# Mutations at the interface of a minibinder with serine and arginine rich splicing factor 11

The target was serine and arginine rich splicing factor 11 from Euteleosteomorpha, possibly a single domain of it.

Target sequence: MNCTTNVVQVTNVSPSTTSEQMRMLFGFLGTIEELKLFPPDESPLPVTSRVCFVKFQESESVGVSQHLTNTVFVDRALIVVPFAEEGKSRAPSLMAESGPLPANRGL

Starting binder sequence: PDELFKFMSPEAMEELFDKLEKVIEELRSESKDEESKKGYEKIAERVKKRRREFKEWVKKEKNQ

Computed backbone of the complex, before any changes:
Amino acid sequence: MNCTTNVVQVTNVSPSTTSEQMRMLFGFLGTIEELKLFPPDESPLPVTSRVCFVKFQESESVGVSQHLTNTVFVDRALIVVPFAEEGKSRAPSLMAESGPLPANRGL
Amino acid sequence: PDELFKFMSPEAMEELFDKLEKVIEELRSESKDEESKKGYEKIAERVKKRRREFKEWVKKEKNQ
Repeated sequence: MNCTTNVVQVTNVSPSTTSEQMRMLFGFLGTIEELKLFPPDESPLPVTSRVCFVKFQESESVGVSQHLTNTVFVDRALIVVPFAEEGKSRAPSLMAESGPLPANRGL
Repeated sequence: PDELFKFMSPEAMEELFDKLEKVIEELRSESKDEESKKGYEKIAERVKKRRREFKEWVKKEKNQ
């Protein structure tokens, strides 16, 4: 089944995982255009997990990446899902300002 | 330099490589067009190259 996006959202990432480790892991799967890890590597925020967004140059990499779901990385199983940016709900760049999204669209 | 290899046991890394190669082949065989098939083949080559690098890294750790 084909993927319609070039971005994946990776959740359940260990708080000890660095952006370089994520880049090395997902770099097997394709050329990475952008990668953002939240919180960042040296954030003082106390968190139980991190979230990573990876934008690939080719959409085939998204299809392969989804199958890393349930793969234990560091100390817990990753959850990898496609992240749709075509909905015009946010700027398409991972570097765009991350203001609050109007996720509850009440008319 | 190769911190990824330090964070996963050799057995976990081999399982990851086996899973990736299997999944990529399945996606390639299910693809309808040749451009997608070539895309998956390139990803498979990346994975196989990293798998060889991992095996060499393990040998170096066992020897010294």

All structures and binding effects described here are computational predictions that would need to be confirmed by experiment.

## The third helix and position 3

With R50N, in the binder's third helix, predicted binding stayed put. Arginine had rested against target F28, and the shorter, neutral asparagine did too, suggesting that this contact required neither length nor charge. The starting design remained the template, the best design so far and the basis for the next variant.

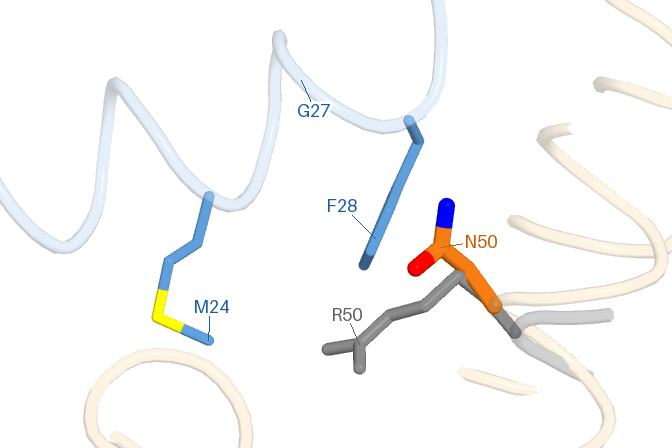
R50N near target M24, G27 and F28, with the old side chain in gray, the new one in orange and the target's residues in blue. Throughout, dashed lines are the polar contacts of just the one model drawn; the description keeps to bonds found in a majority of the models.

After G39R, also in the third helix, the predicted affinity was higher. Glycine had only grazed target E58, whereas arginine lay against target E58 and E60 and formed salt bridges with both. A long, positive side chain complements these acidic residues, which probably explained the gain. Elsewhere, binder L4, F7 and M8 picked up target L25, F73 and T71, respectively, while binder L20 lost target L29. This variant became the template.

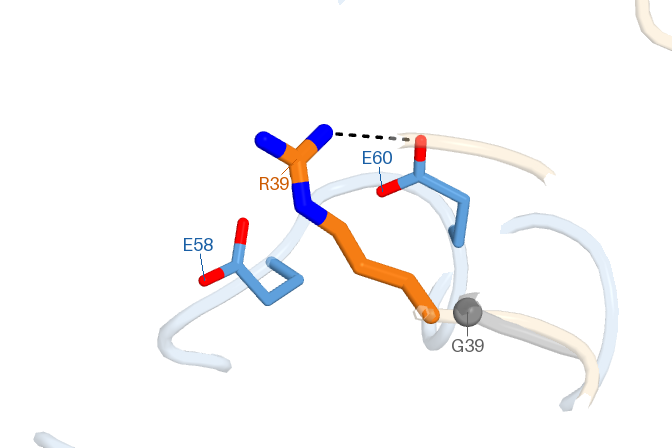
G39R with target E58 and E60.

Following E3Y, in the first helix, the binder was expected to hold the target about as tightly as the template. Tyrosine leaned on target M24 as glutamate had, so the aromatic ring appeared to offer no advantage. The mutation was not retained.

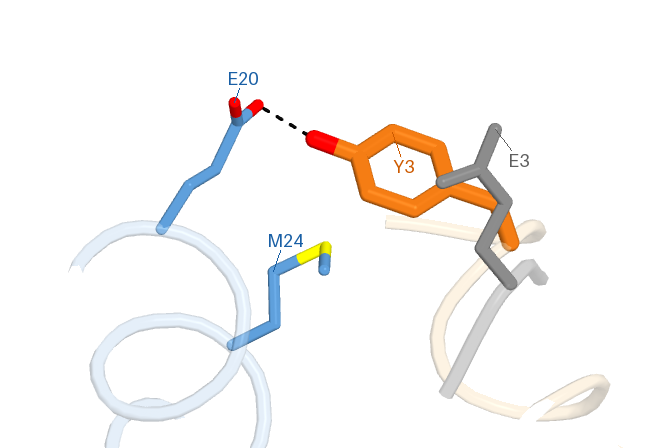
E3Y with target E20 and M24.

The R39W variant greatly reduced predicted binding relative to the template. Tryptophan still touched target E58 and E60 and also reached S61, but the salt bridges were gone, as were the first-helix and loop contacts that had arrived with arginine. This acidic patch seemed to reward charge rather than bulk, and R39 was kept.

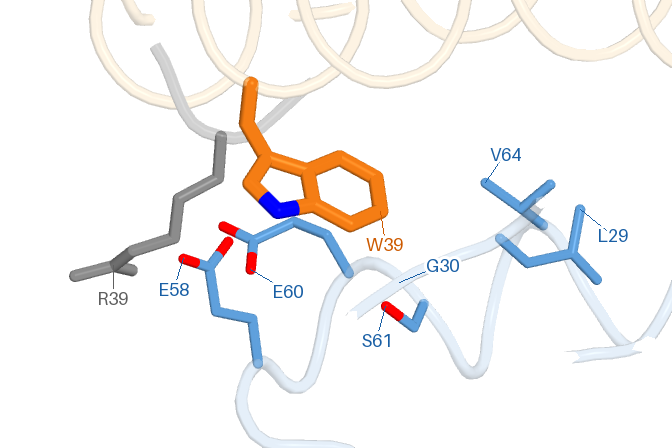
R39W with target L29, G30, E58, E60, S61 and V64.

With I43L, one turn further along the third helix, modelled binding came out weaker than for the template. Isoleucine had fitted against target L29, E60, S61 and V64, of which leucine retained only L29. Binder V47 also lost target F28. Because the two side chains are equally large and similarly hydrophobic, the difference probably lay in shape, with isoleucine branching closer to the backbone. I43 stayed.

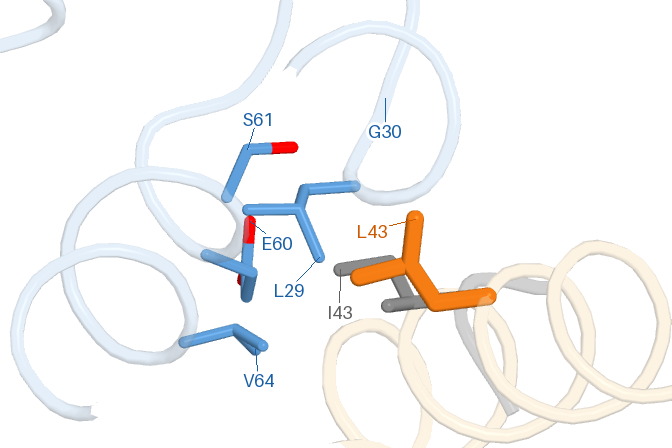
I43L with target L29, G30, E60, S61 and V64.

With the third-helix pair S36N/I43V, predicted binding went down sharply. Serine had hydrogen-bonded to target E60, but asparagine found no lasting partner. Valine, branched like isoleucine but shorter, touched only target L29. Both changes loosened the hold around target E60, although their shares of the loss could not be separated. Neither was carried forward.

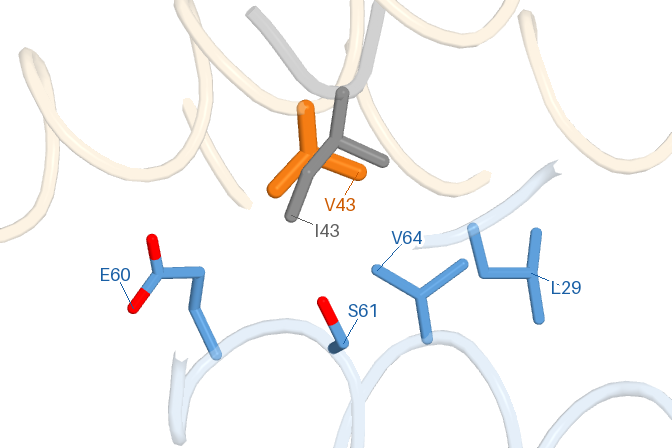
I43V with target L29, E60, S61 and V64.

## The first helix and positions 43 and 50

After F7L, in the first helix, the computed affinity was higher. Like phenylalanine, leucine sat against target Q21, F73 and V74, and its backbone kept a hydrogen bond to the backbone of V74. The smaller side chain may have fitted more comfortably beside the target's strand, but the unchanged contacts did not explain the gain. F7L joined G39R in the template.

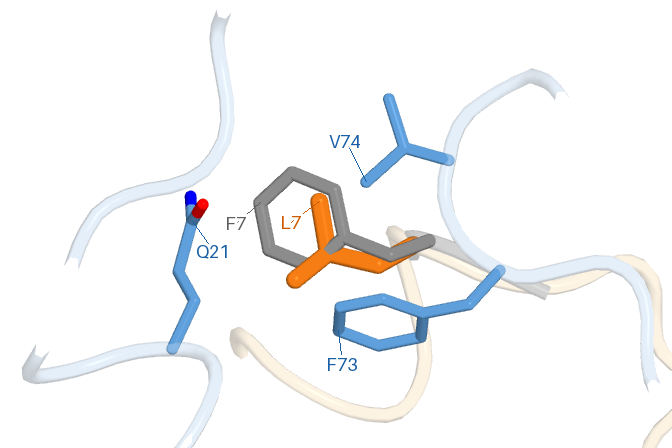
F7L with target Q21, F73 and V74.

Following E3L/I43M, the binder was predicted to bind far less tightly. In this template, binder E3 hydrogen-bonded to target Q21 and touched M24, whereas leucine, which has no polar side-chain group, merely brushed Q21. Methionine kept the contacts of isoleucine with target L29, E60 and V64 and added S61, so reaching these residues was not enough to protect the design. The backbone hydrogen bond between binder L7 and target V74 also disappeared. Either mutation could have been responsible, and both were discarded.

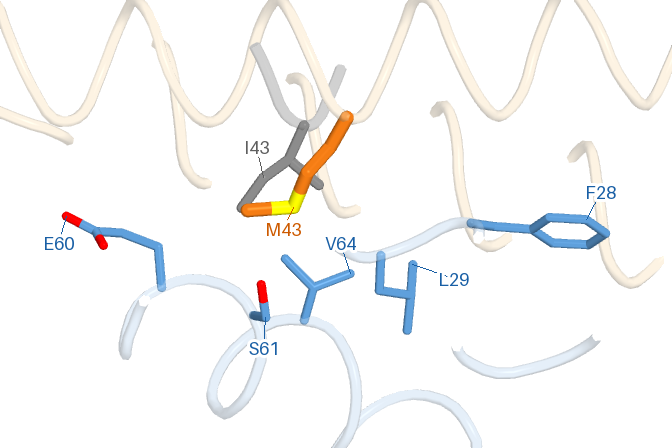
I43M with target F28, L29, E60, S61 and V64.

The L4P variant, in the first helix, reduced modelled binding. Leucine had spanned a hydrophobic patch formed by target M24, L25 and F73. Proline reached only M24, and the neighbouring binder E3 lost its own contact with that residue. The compact ring probably covered too little of the patch, and its constrained backbone may also have altered the start of the helix. L4 was retained.

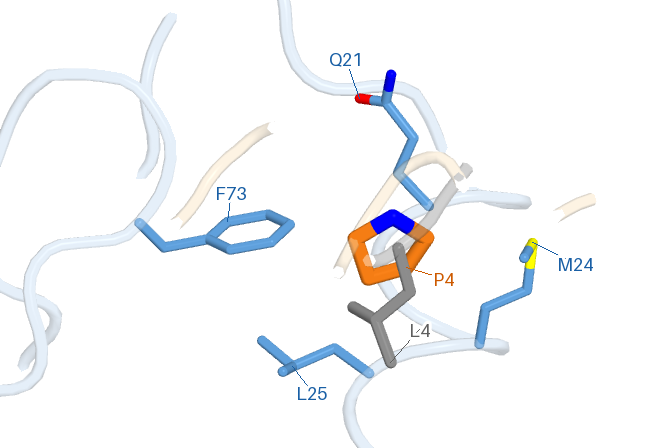
L4P with target Q21, M24, L25 and F73.

With R50M, in the third helix, predicted binding came out about equal to that of the template. Methionine preserved the contact with target F28 but gave up a hydrogen bond that arginine made, in this template, to the backbone of target M24. As with asparagine, the positive charge appeared dispensable. The template was unchanged.

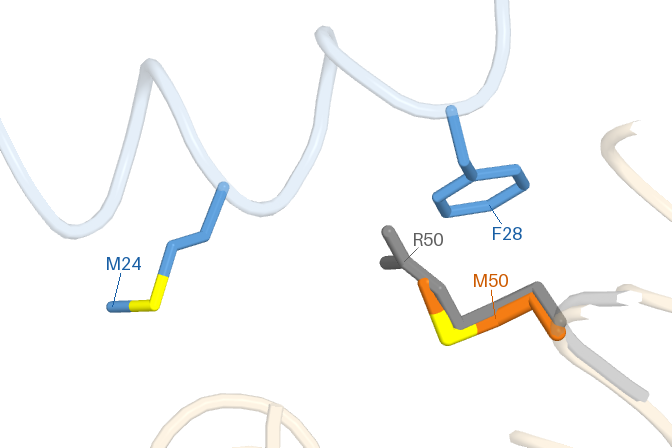
R50M with target M24 and F28.

With L4F, computed binding stayed essentially where it was. Phenylalanine covered target M24, L25 and F73 just as leucine had. Taken with the proline variant, this suggested that position 4 needed a hydrophobic side chain large enough to span the patch, with no benefit from further bulk. Leucine remained in place.

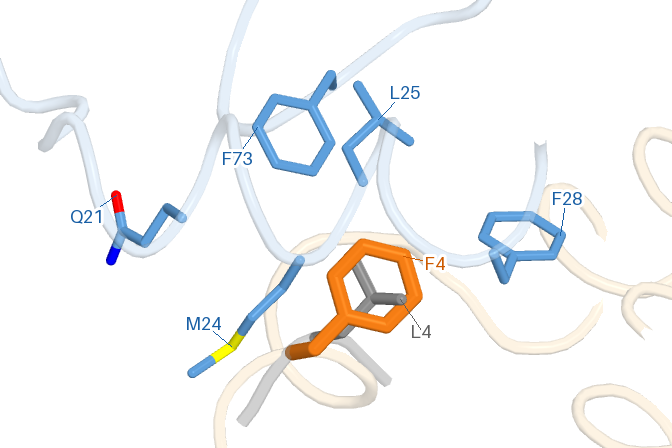
L4F with target Q21, M24, L25, F28 and F73.

## The second helix and position 50

After L20F, in the second helix, the predicted affinity was lower. Leucine had nestled against target F28 and L68, and phenylalanine kept both while adding L29. Further away, however, binder L7 lost its backbone hydrogen bond to target V74, and binder M8, in the loop after the first helix, lost target T71. The larger ring may have shifted the binder at the expense of these contacts. The mutation was dropped.

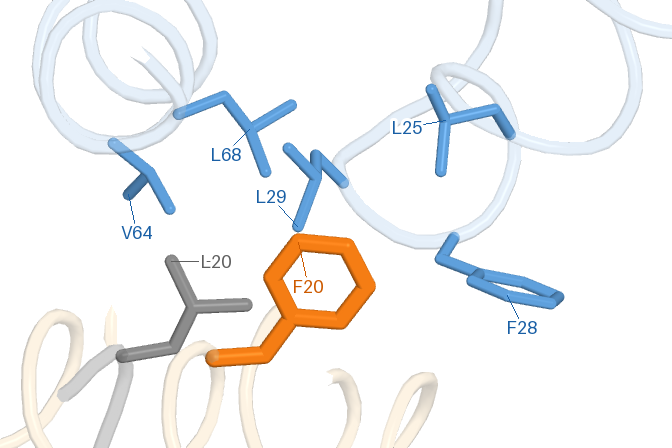
L20F with target L25, F28, L29, V64 and L68.

Following V23A/L27D, both in the second helix, the binder was expected to bind less tightly. Alanine still touched target H67, as valine had. Aspartate, in contrast, lost the contact of leucine with target V64 and only skimmed G63 and H67. A short, charged side chain is a poor partner for valine, making L27D the likelier cause, although this variant did not isolate it. The template kept V23 and L27.

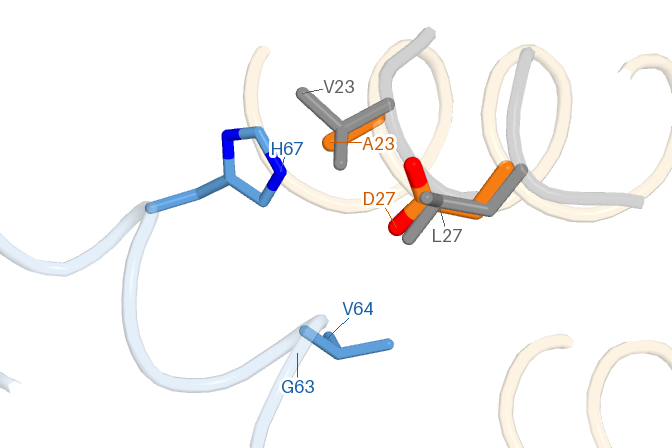
V23A/L27D with target G63, V64 and H67.

The L20Y variant reduced predicted binding by a large margin. Tyrosine left target F28, lay against L29, V64, H67 and L68, and hydrogen-bonded to the backbone of V64 and L68. Despite these new interactions, the same L7 and M8 contacts were lost as with phenylalanine, and binder L16 parted from target L68. Both aromatic residues thus seemed to disturb the wider fit, and the hydroxyl may have added the cost of placing a polar group in hydrophobic surroundings. L20 stayed.

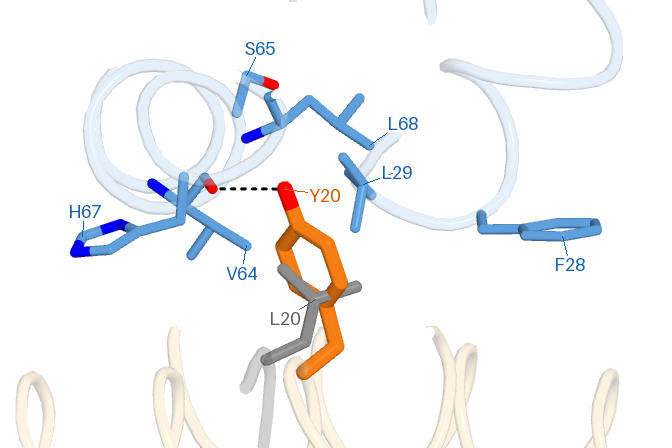
L20Y with target F28, L29, V64, S65, H67 and L68.

With R50Y, in the third helix, modelled binding came out weaker than for the template. Tyrosine touched target F28 and lacked the hydrogen bond to the backbone of target M24, but the same had been true of the harmless methionine. The difference lay around target F28, which lost binder L20 and V47 while meeting binder L4 and M13. The rigid ring may have disrupted the packing there in a way that asparagine and methionine did not. R50 was kept.

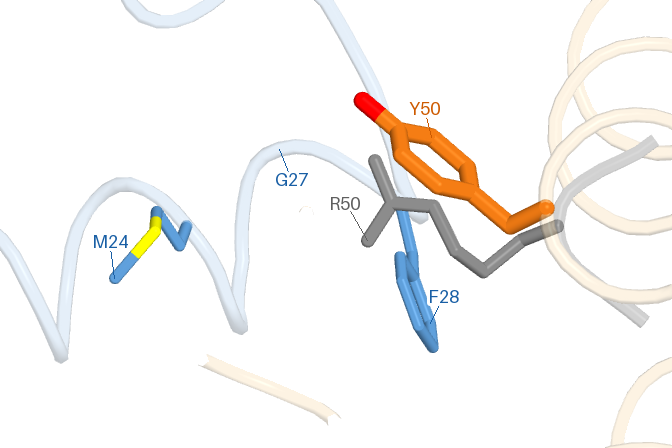
R50Y with target M24, G27 and F28.

With L27F, in the second helix, predicted binding barely moved. Phenylalanine maintained the contact of leucine with target V64 and extended to G63. Unlike position 20, this site apparently had room for a ring, and the comparison with aspartate suggested that hydrophobic character mattered more than exact shape. The mutation was not adopted.

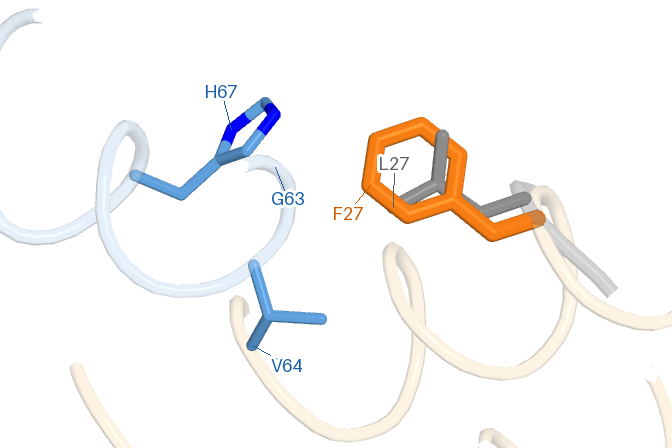
L27F with target G63, V64 and H67.

After L16M/K19R, both in the second helix, the computed affinity was higher. Leucine had touched only target L68, while the longer, flexible methionine also reached F28 and T71. Arginine kept the contact of lysine with target H67 and the hydrogen bond to its backbone, and added another to the backbone of T69, as its broad guanidinium group is suited to do. Binder S36 also settled against target E60. Either mutation or both could have produced the gain, and they entered the template together.

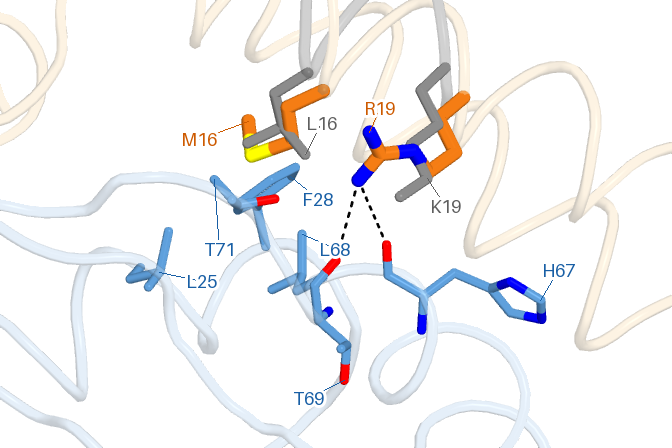
L16M/K19R with target L25, F28, H67, L68, T69 and T71.

Following V23A/R50M, the binder was predicted to bind about as tightly as the template. Alanine retained target H67 and methionine retained target F28, although binder L7 lost its packing against target V74. The result agreed with R50M alone and supported the inference that aspartate had caused the loss in V23A/L27D. Neither mutation was kept.

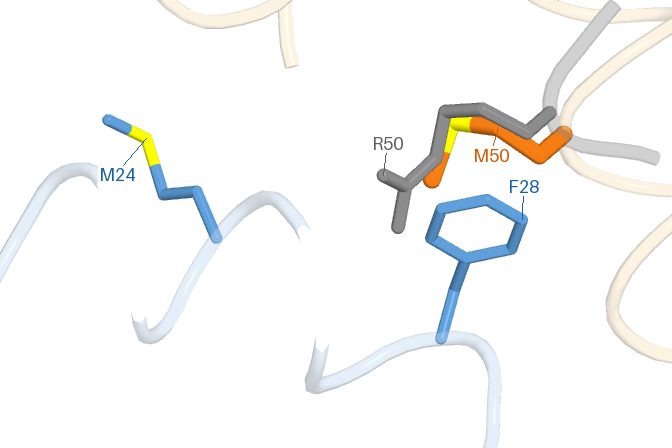
R50M with target M24 and F28.

## The interface as a whole

The best design carried F7L/L16M/K19R/G39R. It was predicted to bind far better than the starting design, and its interface was modelled with confidence.

Final binder sequence: PDELFKLMSPEAMEEMFDRLEKVIEELRSESKDEESKKRYEKIAERVKKRRREFKEWVKKEKNQ

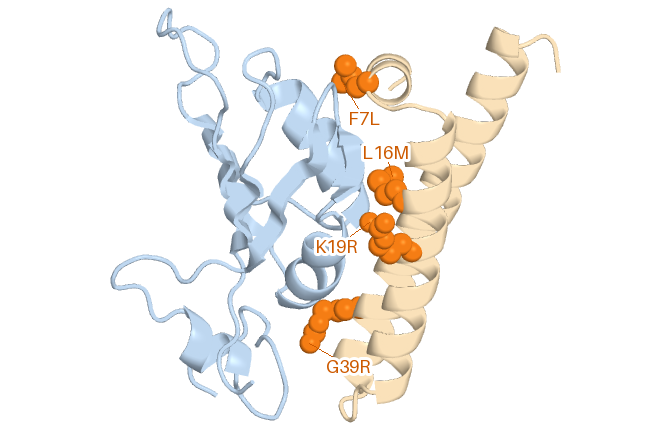
The whole final complex, with the target in pale blue, the binder in pale orange and the side chains that differ from the starting design as orange spheres.

The predictions favored well-fitted hydrophobic side chains over the target's nonpolar surface. Target M24, L25 and F73 were served by leucine or phenylalanine at binder position 4, and leucine was preferred to phenylalanine at position 7, beside target F73 and V74. Target F28 and L68 suited leucine at position 20, with methionine at 16. Target V64 accepted leucine or phenylalanine at position 27, and no variant that replaced isoleucine at 43, against target L29, E60 and V64, matched its template.

Among the polar positions, the clearest preference was for arginine at binder position 39, opposite target E58 and E60. The favored design also had serine at 36, hydrogen-bonded to target E60, and arginine at 19, bonded to the backbone of target H67 and T69, although neither position was varied alone. Binder M8, F17, I24, Y40, R46 and V47 contributed contacts but were never mutated. There was some latitude at position 3 for tyrosine, at 23 for alanine, and at 50 for asparagine or methionine.

The predictions argued against proline at binder position 4, aromatic rings at 20, tryptophan at 39, leucine at 43, tyrosine at 50 and, probably, aspartate at 27. Overall, they favored matching shape and charge over adding bulk, since new local contacts did not help when the rest of the interface was disturbed.